Mutating a minibinder against an ASCH domain-containing protein

The target was an ASCH domain-containing protein from Pseudomonadota, possibly just one domain of it.

Target sequence: MKIKALSVVAPSGTLIARGEKTLEVRRWHPDIASDEELLIIENRHYLRQDGEEDPDGHAVALVRVKTIRPFEKADIPAACASYYEDGWLAWELTDIRPVLCDQKVVAARGIYQVELDDVLLTSGTRKQEKQGRES

Starting binder: SEEELKRVARERLLKNPKETMSQLKNRLIQEHPEMKEEIEKYFSQFDDQEPSVALMYIKEDLLQ

A model of the two together, with the target as the first chain:
């Protein structure tokens, strides 16, 4: 299957999957509709140049991007940030579903298309599903 | 060189672990003006994910 993906440096992807990080912070607007799912890929390297890739990425969550708004100092906890800097955008993440994937997924810059084998994405939260936590 | 930049940046981070990305960059330029172009190039590459993520990665990268 083909799906849109975003790479984040560890541990940001794990924090998203746990529902702790509900804001992704970037300086650009994502090319994704609010009804499209976004696959979060976690890797260990900050990709510094256009075209740079890291083959050691791991799928950790499916999300949707709801509201894109200015990042504010009060957003530090939801972004899991250590300090505030002006000039960034907060992407509100919704419908967060942790996933497991046995196969590594390439990490790349921006929003990119990923091809995955049909069987690879399974729910990663049998005991504490994030989307059903309150119900 | 990038190796020399990493060495001086590591030393500063160990002594001043609470500096922001901008504070670290500006102090390195102040202390090593001959390396200004290299410092600016290095830090300009961390423009995608928010600065506390970049700073955490830089700290880990430099401790290798």
């Amino acid at each position: 299957m083909k799906i849109k993906a975003l790479s984040v440096v560890a541990p940001s992807g794990t924090l998203i999957a746990r529902g702790e990080k509900t804001l992704e912070v970037r300086r650009w607007h994502p090319d994704i509709a609010s009804d499209e799912e976004l696959l979060i890929i976690e890797n260990r390297h900050y990709l510094r140049q256009d075209g740079e890739e890291d083959p050691d990425g791991h799928a950790v969550a499916l999300v949707r991007v709801k509201t894109i708004r200015p990042f504010e100092k009060a957003d530090i906890p939801a972004a899991c940030a250590s300090y505030y800097e002006d000039g960034w955008l907060a992407w509100e993440l919704t419908d967060i579903r942790p996933v497991l994937c046995d196969q590594k997924v390439v990490a790349a810059r921006g929003i990119y298309q990923v091809e995955l084998d049909d069987v690879l994405l399974t729910s990663g939260t049998r005991k504490q599903e994030k989307q059903g936590r309150e119900s | 060189s990038e190796e020399e930049l990493k060495r001086v940046a590591r030393e500063r981070l160990l002594k001043n672990p609470k500096e922001t990305m901008s504070q670290l960059k500006n102090r390195l330029i102040q202390e090593h003006p001959e390396m200004k172009e290299e410092i600016e190039k290095y830090f300009s590459q961390f423009d995608d994910q928010e600065p506390s993520v970049a700073l955490m990665y830089i700290k880990e990268d430099l401790l290798q």

The structures and effects on binding described here were all computed, so treat them as plausible estimates rather than measurements.

The first variant changed S to E at position 52, in the binder's fourth helix. The serine hydrogen-bonded to the backbone of target S82 and lay against S82 and Y83. The mutation was predicted to be strongly deleterious. No reliable binding arrangement emerged, perhaps because a long, charged side chain fitted poorly where a small hydroxyl had been.

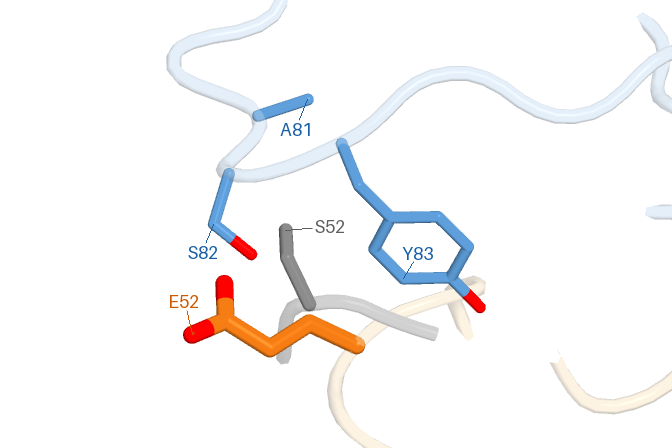
S to E at position 52 near target A81, S82 and Y83, with the old side chain gray, the new one orange and target residues blue. In every panel, a dashed line is a polar contact in that particular model; a bond that most other predictions lack is treated as absent in the text.

Next came T to N at position 20, a loop residue resting on target Y83. This was predicted to be beneficial, and the variant became the current lead. N20 still touched Y83, while binder S52 gained a hydrogen bond to target S82 and binder E50 lost a backbone bond to target V25. The local contact did not explain the gain, which may have come from small shifts elsewhere.

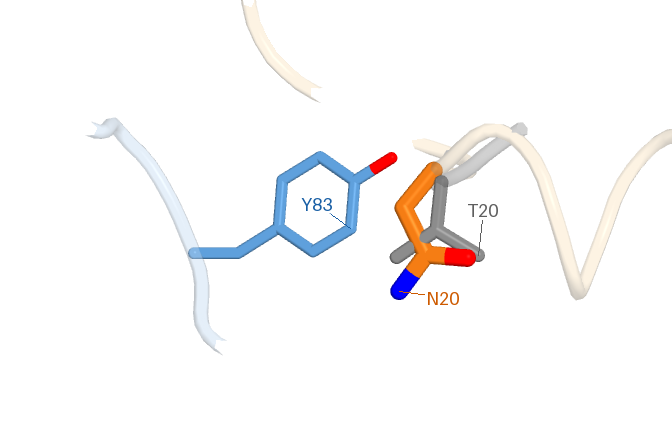
T to N at position 20, beside target Y83.

M to Q at position 21 was paired with Q to N at position 49. M21, in the second helix, bonded through its backbone to target Y83, while loop residue Q49 touched target V8, V9, R26 and Y46. The pair was predicted to be strongly deleterious. The backbone bond moved to target E85, and N49 kept only Y46. The shorter amide may have lacked reach, though neither mutation was tested alone.

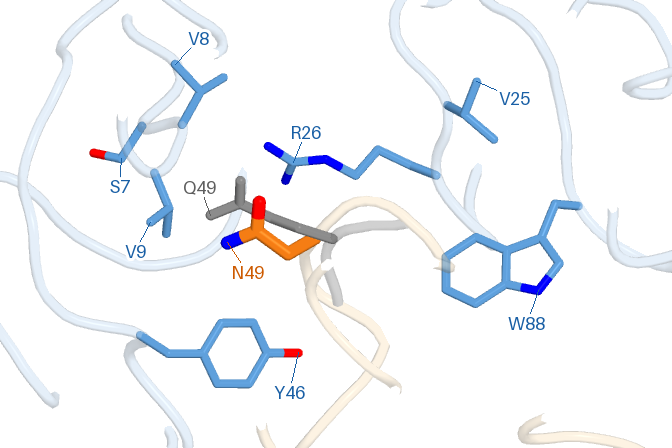
Q to N at position 49, with target V8, V9, R26 and Y46.

Another variant combined E to Q at position 2, in the first helix, with N to L at position 20. E2 only grazed target R48, and N20 lay on target Y83. The predicted effect was strongly deleterious. The binder could not be placed with confidence, leaving the cause unclear.

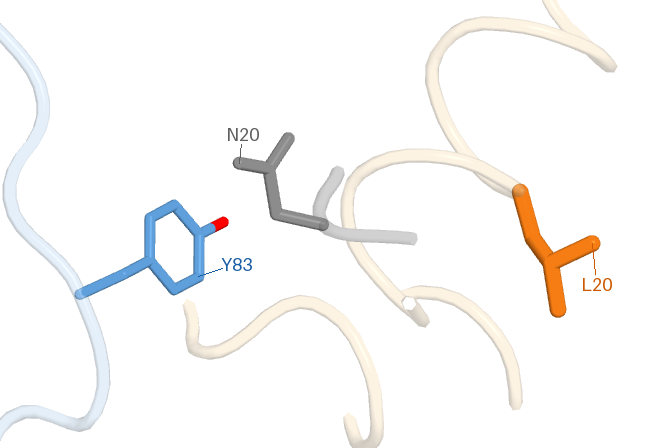
N to L at position 20 near target Y83, overlaid on the earlier design's pose.

Two loop neighbors then changed, Q to E at position 49 and E to P at position 50. Q49 hydrogen-bonded to the backbone of target V9, and E50 touched target V25. Together they were predicted to be highly deleterious, with no dependable complex. Glutamate lacks the amide's hydrogen-bond donor and proline restricts the backbone, so either could have upset the loop.

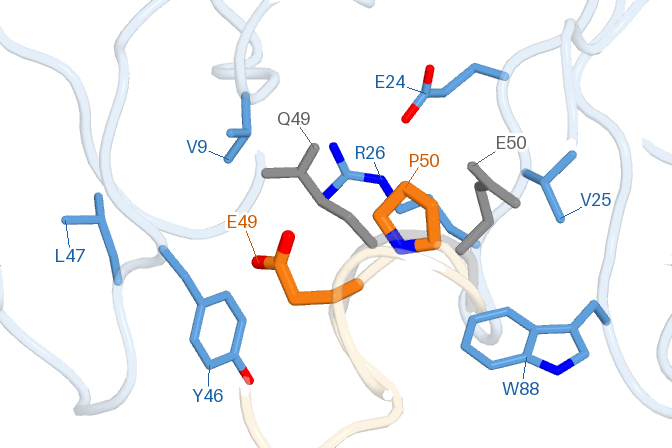
Q to E at position 49 and E to P at position 50, near target V9, V25, R26 and Y46.

M to E at position 21 came with D to E at position 48. M21 had its backbone bond to target Y83, while loop residue D48 formed a salt bridge with target R26 and contacted W28, Y46 and R109. Predicted to be beneficial, both mutations joined N20 in the current lead. E21 formed a salt bridge with target R27. E48 kept the R26 bridge, lay against W28 and R109, and hydrogen-bonded to the backbone of target G110. Added charge and reach probably suited this arginine-rich surface, even though binder Q49 lost its contacts with target V8 and V9.

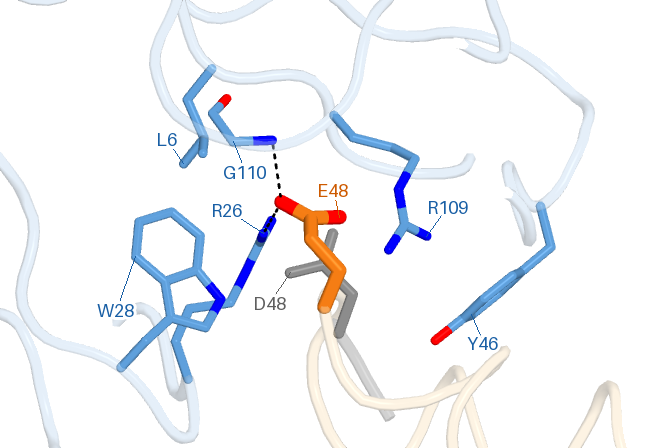
D to E at position 48, among target R26, W28, R109 and G110.

Q to E at position 45, in the third helix, was tried with S to E at position 52. Q45 leaned on target R48, and S52 touched target A81 and hydrogen-bonded to S82. This combination was predicted to be deleterious. E45 gained a salt bridge with R48 and E52 retained the S82 bonds, but binder V53 and A54 left target Y46, and binder K6 came near target R48. Lost packing and charge repulsion may have outweighed the new bridge.

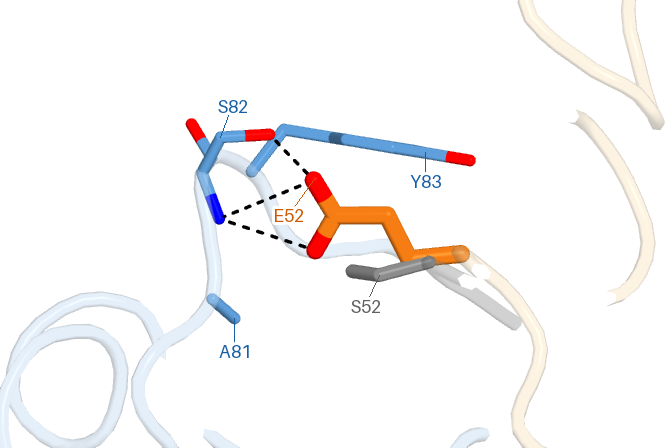
S to E at position 52, beside target A81, S82 and Y83.

V to Q at position 53 replaced a fourth-helix residue nestled against target V9 and Y46. On its own, it was predicted to be strongly deleterious. Q53 hydrogen-bonded to target S12 and the V9 backbone, but binder S52 lost its bonds to target S82, and binder L55 left target Y83. New polar contacts apparently could not replace a compact hydrophobic fit.

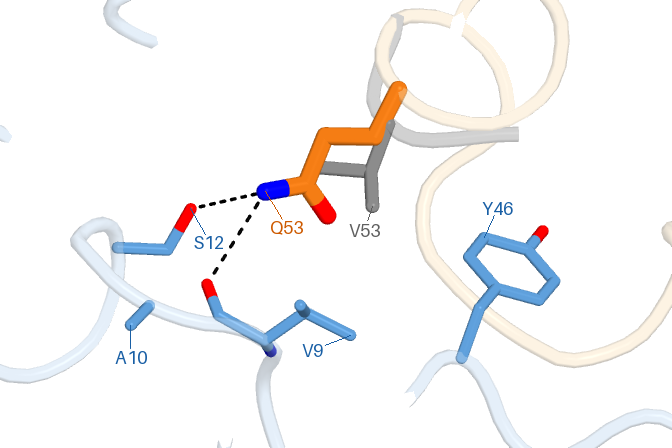
V to Q at position 53, with target V9, S12 and Y46.

Further along that helix, A to Y at position 54 accompanied L to M at position 55. A54 touched target Y46 and L55 touched target Y83. The prediction was strongly deleterious, and no convincing bound structure was found. Tyrosine may have been too large for the alanine's space, although the methionine could also have contributed.

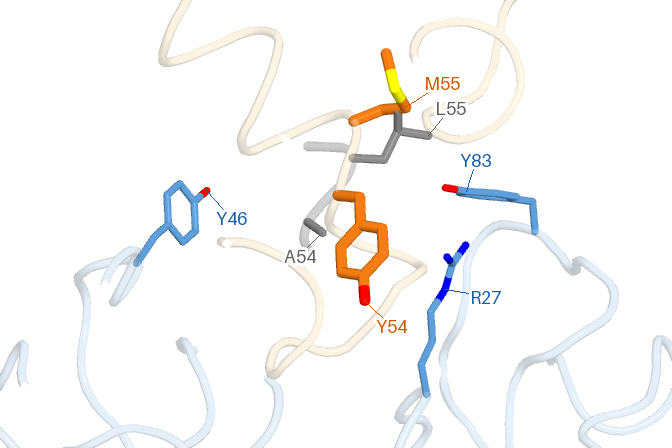
A to Y at position 54 and L to M at position 55, near target R27, Y46 and Y83.

The next variant carried E to Q at position 21 and A to L at position 54, altering the partners of target R27 and Y46, respectively. It was predicted to be highly deleterious. With no trustworthy pose to inspect, the lost charge and crowding at position 54 were only possible explanations.

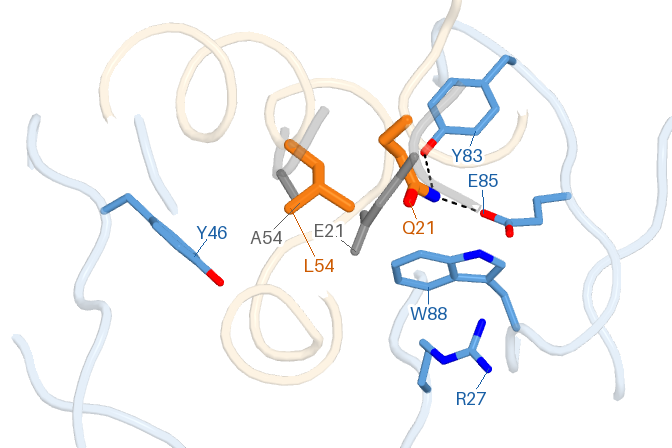
E to Q at position 21 and A to L at position 54, near target R27, Y46 and Y83.

L to A at position 55 was combined with Y to F at position 57, also in the fourth helix. L55 contacted target Y83, and Y57 spanned target V9 and Y46. These mutations were predicted to be deleterious. A55 still reached Y83, but F57 kept only Y46, which binder A54 no longer touched. Thinner packing along the helix was a plausible cause.

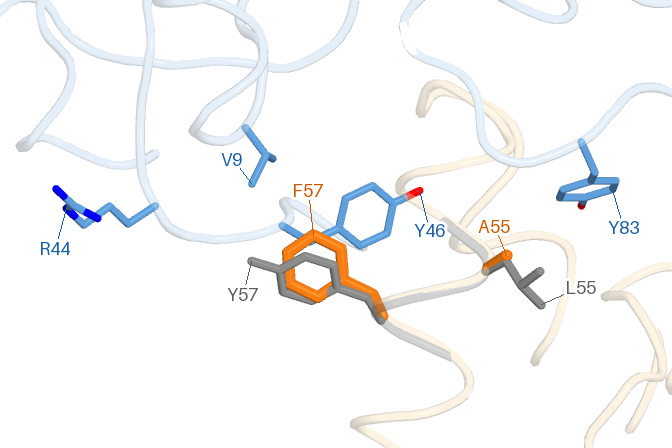
L to A at position 55 and Y to F at position 57, with target V9, Y46 and Y83.

E to L at position 21 went in with F to M at position 46. E21 paired with target R27, and binder F46, in the third helix, lay against target Y46 and R48. A strongly deleterious effect was predicted. L21 only brushed the target, and M46 held Y46 but lost R48. Losing the salt bridge, the aromatic ring beside an arginine, or both probably mattered.

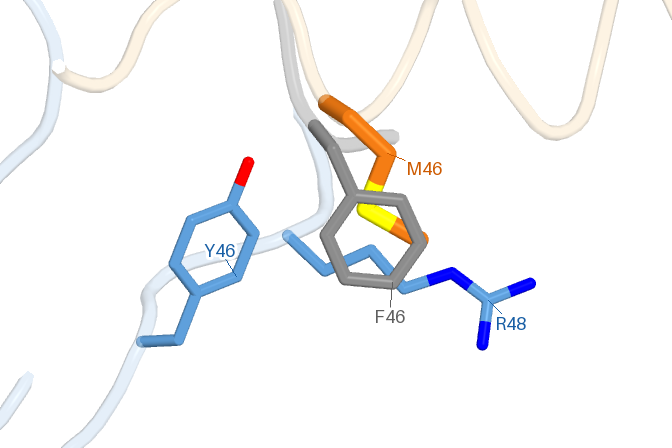
F to M at position 46, beside target Y46 and R48.

L to Y at position 55 changed only the leucine resting on target Y83. This mutation was predicted to be deleterious. Y55 found no stable contact, binder N20 lost Y83, and binder S52 lost its bonds to target S82. The larger ring seemed to unsettle that whole patch.

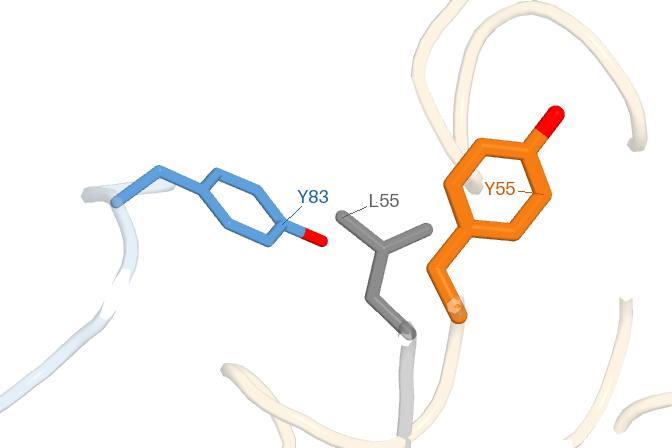
L to Y at position 55, near target Y83.

Then came E to T at position 21 and E to I at position 50. E21 bridged to target R27, while E50 bridged to target K21, touched V25 and sat near the like-charged E24. The variant was predicted to be strongly deleterious and had no well-defined binding mode. Removing two salt bridges presumably cost more than any relief from repulsion.

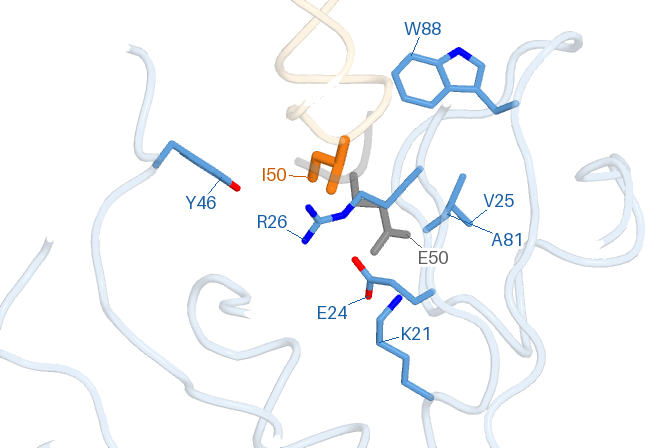
E to I at position 50, with target K21, E24 and V25.

In the third helix, F to W at position 46 was paired with D to N at position 47. F46 contacted target Y46 and R48, and D47 formed a salt bridge with target R27. The result was predicted to be neutral, so the current lead stayed. W46 preserved the contacts and N47 hydrogen-bonded to R27, suggesting that each could do much the same job as before.

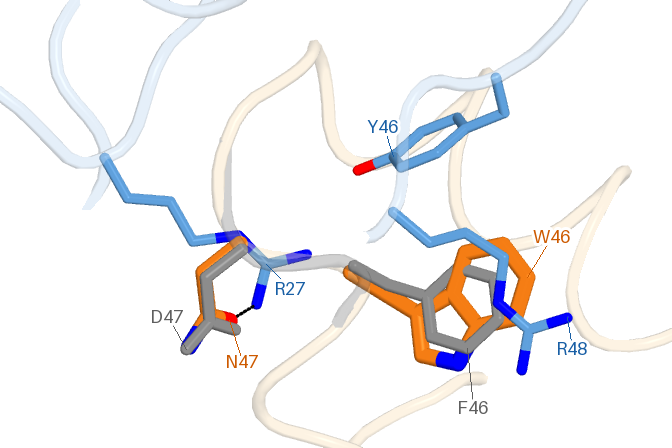
F to W at position 46 and D to N at position 47, near target R27, Y46 and R48.

N to K at position 20 was tested with E to V at position 48. N20 touched target Y83 and hydrogen-bonded to E85, while E48 engaged target R26, W28, R109 and G110. This pair was predicted to be highly deleterious. K20 kept only Y83, and V48 made just glancing contacts. A short, nonpolar side chain could not reproduce the glutamate's network, which likely accounted for part of the loss.

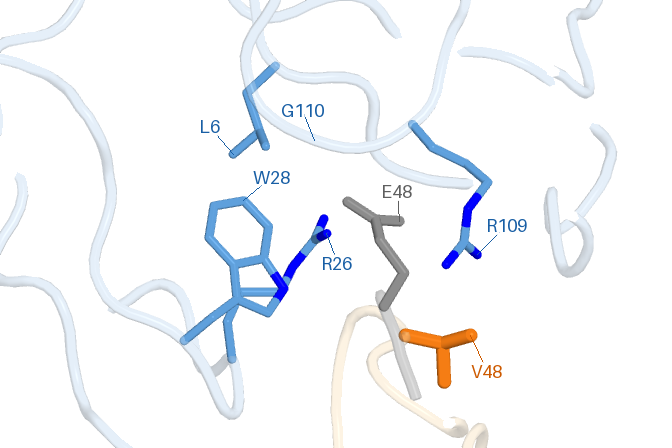
E to V at position 48, among target R26, W28, R109 and G110.

N to R at position 20 and S to I at position 52 replaced residues that hydrogen-bonded to target E85 and S82, respectively. They were predicted to be deleterious. R20 touched only target Y83, and I52 lay against target A81, Y83 and W88. The added packing apparently did not repay the missing hydrogen bonds.

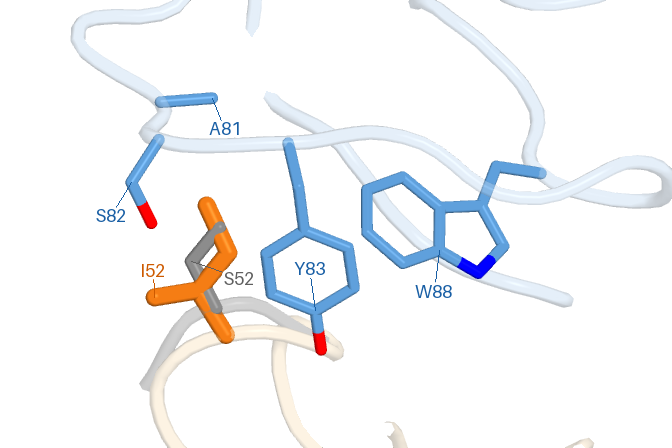
S to I at position 52, with target A81, S82, Y83 and W88.

V to I at position 8 came with Y to A at position 57. V8, in the first helix, had no consistent target contact, whereas Y57 touched target V9 and Y46. The variant was predicted to be beneficial and became the current lead. I8 stayed off the interface and A57 retained only Y46, so the contacts did not explain the gain or show which mutation produced it.

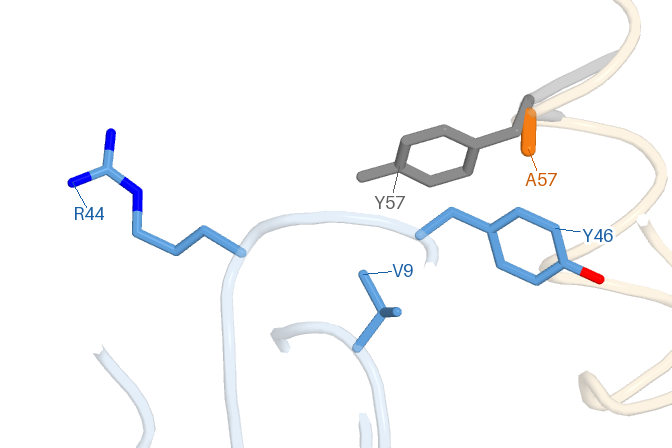
Y to A at position 57, near target V9, R44 and Y46.

That variant was the best overall, with a confidently modelled interface and a large predicted improvement over the start. It carried five new residues: I8, N20, E21, E48 and A57.

Final binder: SEEELKRIARERLLKNPKENESQLKNRLIQEHPEMKEEIEKYFSQFDEQEPSVALMAIKEDLLQ

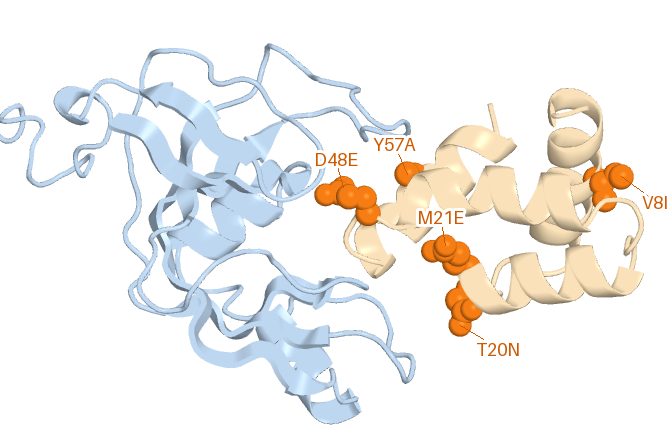
The final complex, with the target pale blue, the binder pale orange and the mutated side chains as orange spheres.

Overall, the predictions favored acidic side chains facing the target's basic residues: binder E21 with target R27, binder E50 with target K21, and binder E48 with target R26, where it also reached W28, R109 and G110. Binder D47 paired with R27 too, though asparagine was tolerated there alongside W46. They also favored an aromatic ring at position 46 against target Y46 and R48, glutamines at positions 45 and 49, and small hydrogen-bonding residues at positions 20 and 52, facing target E85 and S82.

Along the fourth helix, the predicted preference was for modest nonpolar side chains, with V53, L55 and A57 against target V9, Y83 and Y46, and alanine retained at position 54. The clearest things to avoid were glutamate at 52, glutamine at 53 and tyrosine at 55, each predicted to be deleterious alone. Bulk at 54 and loss of the acids at 21, 48 or 50 also looked unfavorable, although that evidence came only from paired mutations.